The target is a YbhB/YbcL family Raf kinase inhibitor-like protein from Hyphomicrobiales.

Target sequence: MTFSLKSSAFGDGGRIPAKYTPDEDDLSPPLEWSDPPVGTKSFALVVEDPDAPSGTFHHWGLYNIMGERTLLPEGIGHGAKTNAKTNAKTSAKTKTERLGKGINDFGEPRYHGPAPPKGHGTHHYHFKLAALDVESLSRAPEMSVADIWKSAEKHMLGQAELIGIYSR

Starting minibinder: QEEEEEVEMDFESPEFKEFLKRLEEEAKDFSPSMQRPARRFLRRLRRMKARFSEGIAKVSRRIYKMYRYFRPYLQ

All structures and binding effects here are computed estimates that experiments would have to confirm.

The first candidate carried M66Q and R68F in the binder's third helix. Met66 had rested against the target's Phe106, while Arg68 touched target Ser54 and hydrogen-bonded to the backbone of Pro53. Predicted binding was stronger, and this became the parent sequence. Phe68 retained only the Ser54 contact, but Gln66 stayed against Phe106 and added a hydrogen bond to the target backbone at Asp105. That bond may have helped, though neither mutation was tested alone.

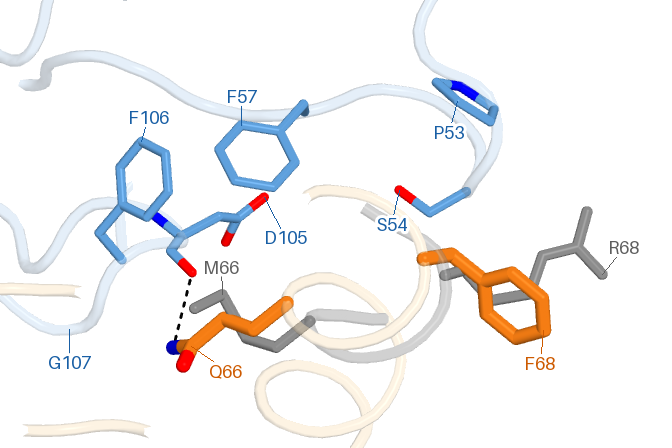
M66Q and R68F near target Ser54, Asp105 and Phe106, with old side chains in gray, new ones in orange and target residues in blue. The close-ups each come from a single predicted structure, whose polar contacts are dashed; the text follows the consensus of the predictions, so the two can differ.

Next came E2Y, S33T and Y69F. Glu2 lay near the target's similarly charged Asp147, and Ser33, in the second helix, hydrogen-bonded to target Asp26. Tyr69 sat against target Phe57, Phe106 and Ala115, bonding to the alanine's backbone. The predicted effect was positive, and all three were kept. Tyr2 made no lasting contact, Thr33 preserved the Asp26 bond, and Phe69 held the same neighbors without the hydrogen bond. Relief of charge repulsion or a better match to the nonpolar patch could explain the gain.

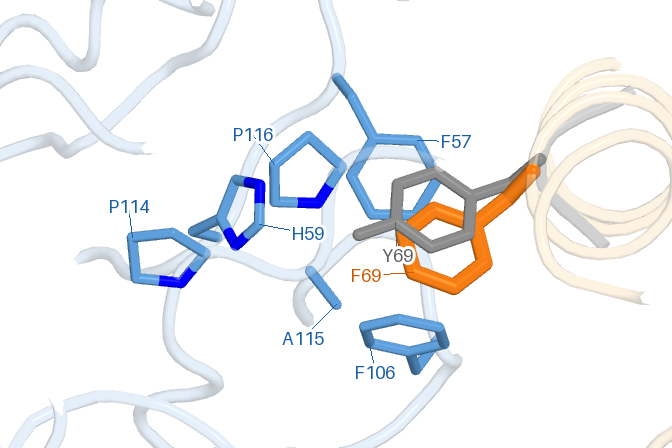
Y69F among target Phe57, Phe106 and Ala115.

R62F replaced a third-helix arginine lying against the target's Asp105 and Gly107. Predicted binding weakened. The ring reached target Ile103 and still touched Asp105, but a hydrophobic group probably suited that acidic neighbor less well.

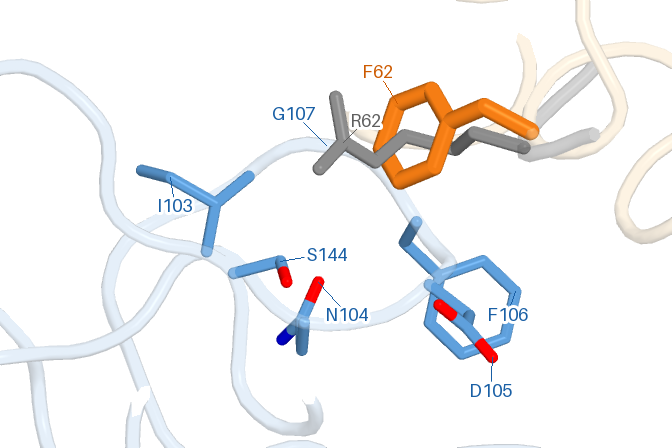
R62F beside target Ile103, Asp105 and Gly107.

Another candidate combined M34L, R36I and Y73F. Met34 had contacted target Pro22 and Phe106, Arg36 formed a salt bridge with target Glu108, and Tyr73 leaned on target Ala115 and Arg168. Together they had a negative predicted effect. Leu34 and Ile36 only grazed their former partners, while Phe73 touched Ala115 and Pro117. The shorter side chains at 34 and 36 may have lacked reach, and isoleucine could not replace the charge pairing.

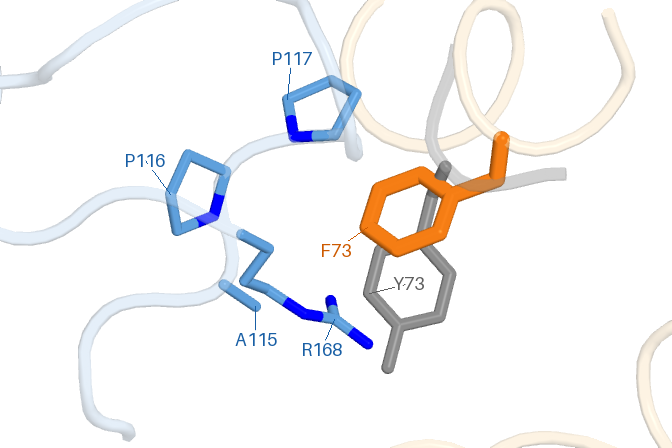
Y73F near target Ala115, Pro117 and Arg168.

F69W enlarged the binder ring nestled among target Phe57, Phe106 and Ala115. Predicted binding was much weaker. Tryptophan met the same residues, but binder Met34 lost its contact with Phe106, suggesting that the bulkier ring disturbed the surrounding fit.

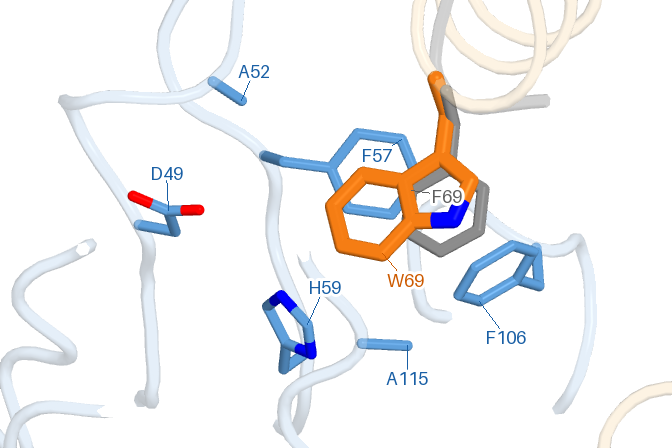
F69W among target Phe57, Phe106 and Ala115.

T33I, R40K and F68A were then tried together. Thr33 hydrogen-bonded to target Asp26, and Phe68 touched target Ser54. Arg40, in the second helix, bonded to the target backbone at Gly107 and formed a salt bridge with Glu108. Predicted binding was essentially unchanged, so the parent sequence stayed. Ile33 traded its hydrogen bond for broader contact with target Pro22, Asp25 and Asp26. Lys40 kept only the backbone bond, and Ala68 still reached Ser54. Gains and losses may have canceled.

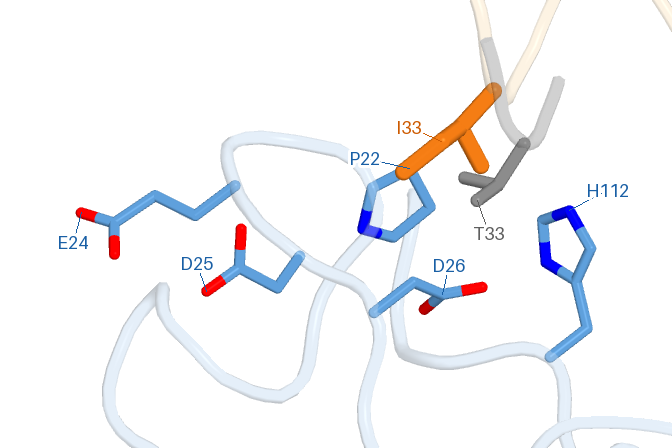
T33I beside target Pro22, Asp25 and Asp26.

P37L changed a second-helix proline that rested on the target's Phe106 and His112. This mutation strengthened predicted binding and joined the parent sequence. Leucine touched the same rings, while nearby contacts shifted, with binder Met34 leaving Phe106 for Ala115. Leucine may have filled the space better, and it also restored a backbone NH, which proline lacks and helices generally favor.

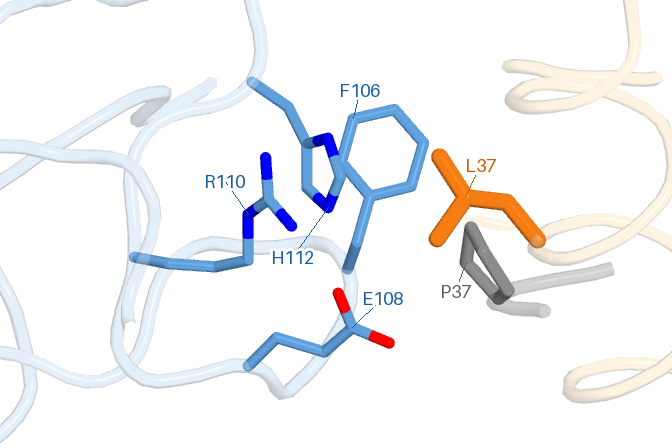
P37L against target Phe106 and His112.

The following candidate paired R40E with F69L. Arg40 had engaged target Glu108 and the backbone of Phe106 and Gly107, while Phe69 occupied the patch formed by target Phe57, Phe106 and Ala115. The predicted effect was strongly negative, and the binder could not be placed reliably. Glutamate would be expected to repel Glu108, and leucine might underfill the patch, but their shares could not be separated.

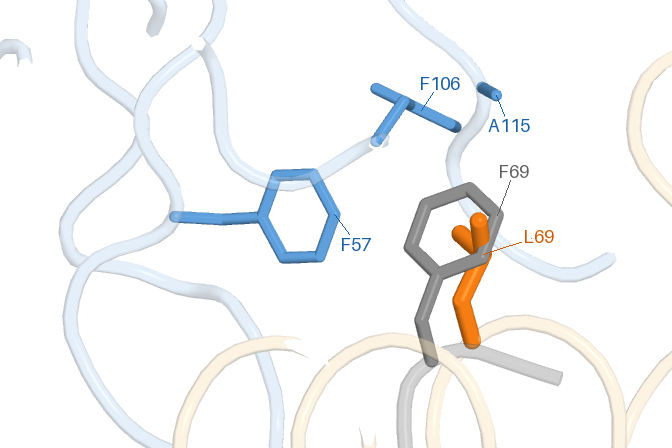
F69L with target Phe57, Phe106 and Ala115.

R40F, R62D and Y73M altered three polar side chains. Arg40 held the target's 106–108 stretch, Arg62 lay along target Ile103, Asp105 and Gly107, and Tyr73 touched target Pro117 and bonded to the backbone of Ala115. Predicted binding again became far weaker, with no trustworthy arrangement of the complex. Removing both arginines and adding a negative charge beside an acidic loop was a plausible cause.

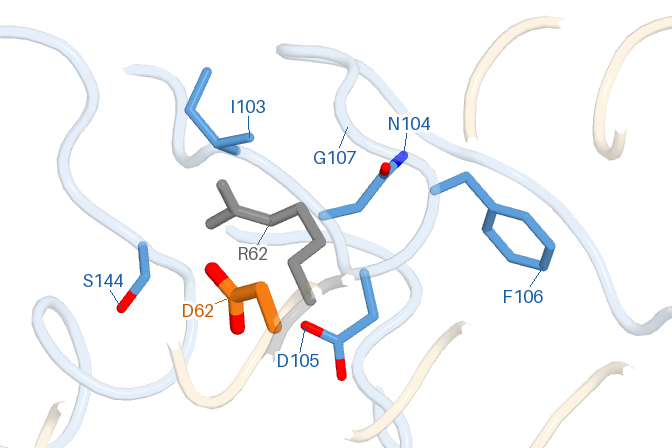
R62D with target Ile103, Asp105 and Gly107.

Then came E3D, F68L and P72A. Glu3, in the N-terminal loop, had no stable partner. In the third helix, Phe68 touched target Ser54, and Pro72 touched target Pro117 and His120. The predicted effect was positive, and the trio entered the parent sequence. Asp3 hydrogen-bonded to target Ser144, despite lying near the acidic Asp147. Leu68 kept the Ser54 contact, and Ala72 touched only Pro117. The new bond or a more regular helix without proline could have contributed.

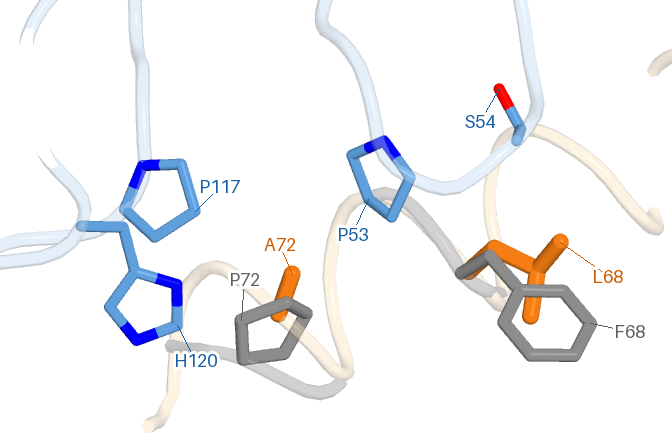
P72A and F68L near target Ser54, Pro117 and His120.

S31T and A72I modified a loop serine bonded to the backbone of target Pro22 and the alanine beside target Pro117. Predicted binding came out weaker. Thr31 kept the bond and also touched target Asp23, while Ile72 additionally reached target Pro53. Binder Tyr73 lost contact with Ala115, however, so the extra bulk may have displaced the helix end.

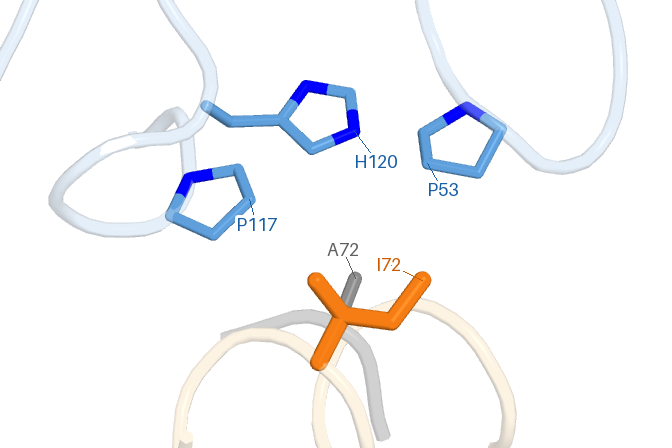
A72I near target Pro53 and Pro117.

Y73Q replaced the tyrosine that lay against target Ala115 and Arg168 and hydrogen-bonded to the latter. The predicted effect was neutral, and the tyrosine stayed. Glutamine bonded to both Arg168 and the Ala115 backbone, apparently compensating for the missing ring.

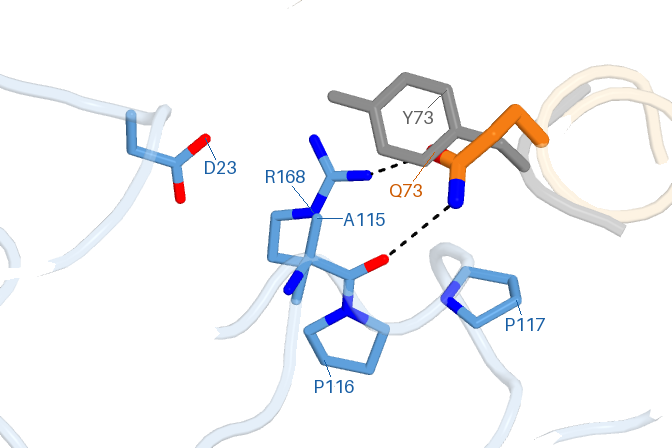
Y73Q between target Ala115 and Arg168.

Q1S changed the binder's first residue, which had no persistent target contact. Predicted binding hardly moved, and the mutation was not kept. Serine merely brushed target Asp147, consistent with a peripheral position.

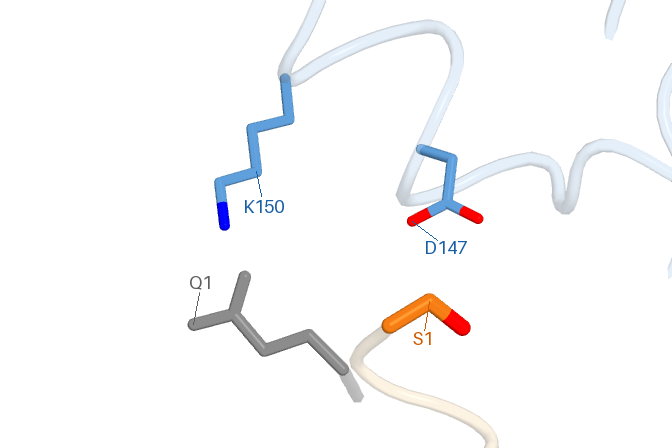
Q1S near target Asp147 and Lys150.

T33Y, R36Y and K65L spanned both contacting helices. Thr33 touched target Pro22 and Asp26, and Arg36 paired with target Glu108. Lys65 touched target Ser54, bonded to the Thr56 backbone and formed a salt bridge with Asp105. The predicted effect was sharply negative. Tyr33 met target Asp26, Arg110 and His112, and Tyr36 hydrogen-bonded to Glu108, but Leu65 made only glancing contact. The lost salt bridges probably outweighed the new interactions.

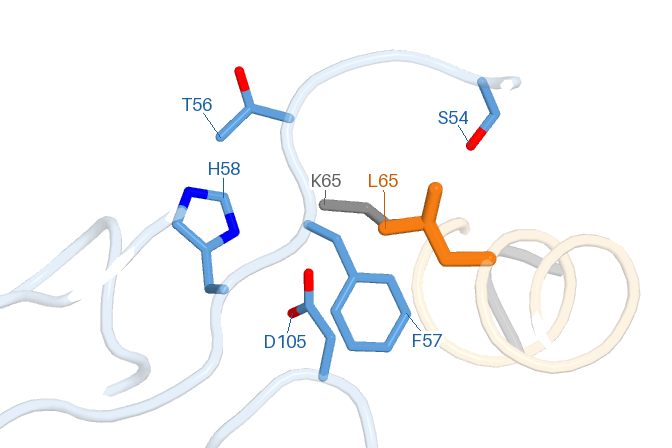
K65L near target Ser54, Thr56 and Asp105.

R62Q replaced the arginine that lay against target Ile103 and Asp105 and bonded to the Asn104 backbone. Predicted binding stayed about level, leaving the parent sequence unchanged. Glutamine only skimmed the loop, so the positive charge seemed dispensable. The earlier phenylalanine penalty may instead have reflected its bulk or nonpolar character.

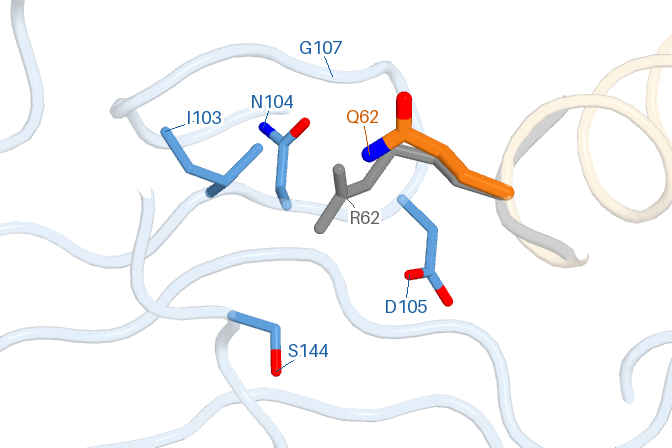
R62Q beside target Ile103, Asn104 and Asp105.

The best design carried E2Y, E3D, S33T, P37L, M66Q, R68L, Y69F and P72A. Its interface was modeled with confidence, and its predicted binding was much stronger than the starting design's.

Final sequence: QYDEEEVEMDFESPEFKEFLKRLEEEAKDFSPTMQRLARRFLRRLRRMKARFSEGIAKVSRRIYKQYLFFRAYLQ

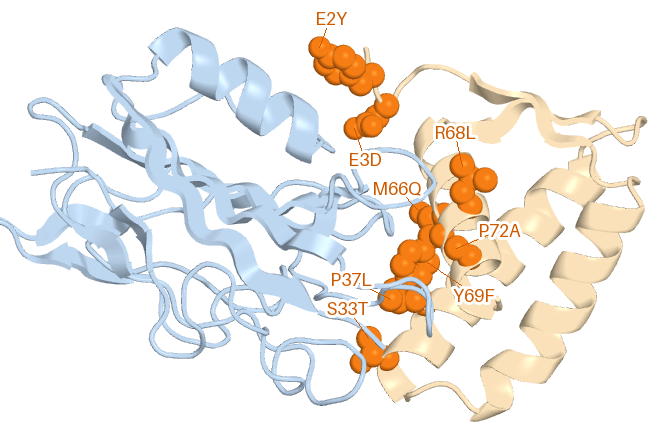
The final complex, with the target in pale blue, the binder in pale orange and side chains that differ from the start as orange spheres.

For this target, the predictions favored a close nonpolar fit around its Phe106. Binder position 69 suited phenylalanine, against target Phe57, Phe106 and Ala115, and position 37 suited leucine, against Phe106 and His112. Around that core, the favored designs kept Arg36 and Arg40 for target Glu108, Lys65 for target Asp105, and Gln66 for the neighboring backbone, although these were only tested in combinations. Binder Ser31, Thr33 and Met34 covered target Pro22, and a small Ala72 met target Pro117.

The predictions allowed some freedom in the binder's polar edge, accepting arginine or glutamine at 62 and tyrosine or glutamine at 73. They disfavored tryptophan at 69, phenylalanine at 62, and combinations that added bulk at 31 and 72 or put acidic or hydrophobic residues in place of the basic ones facing the target's Asp105 and Glu108.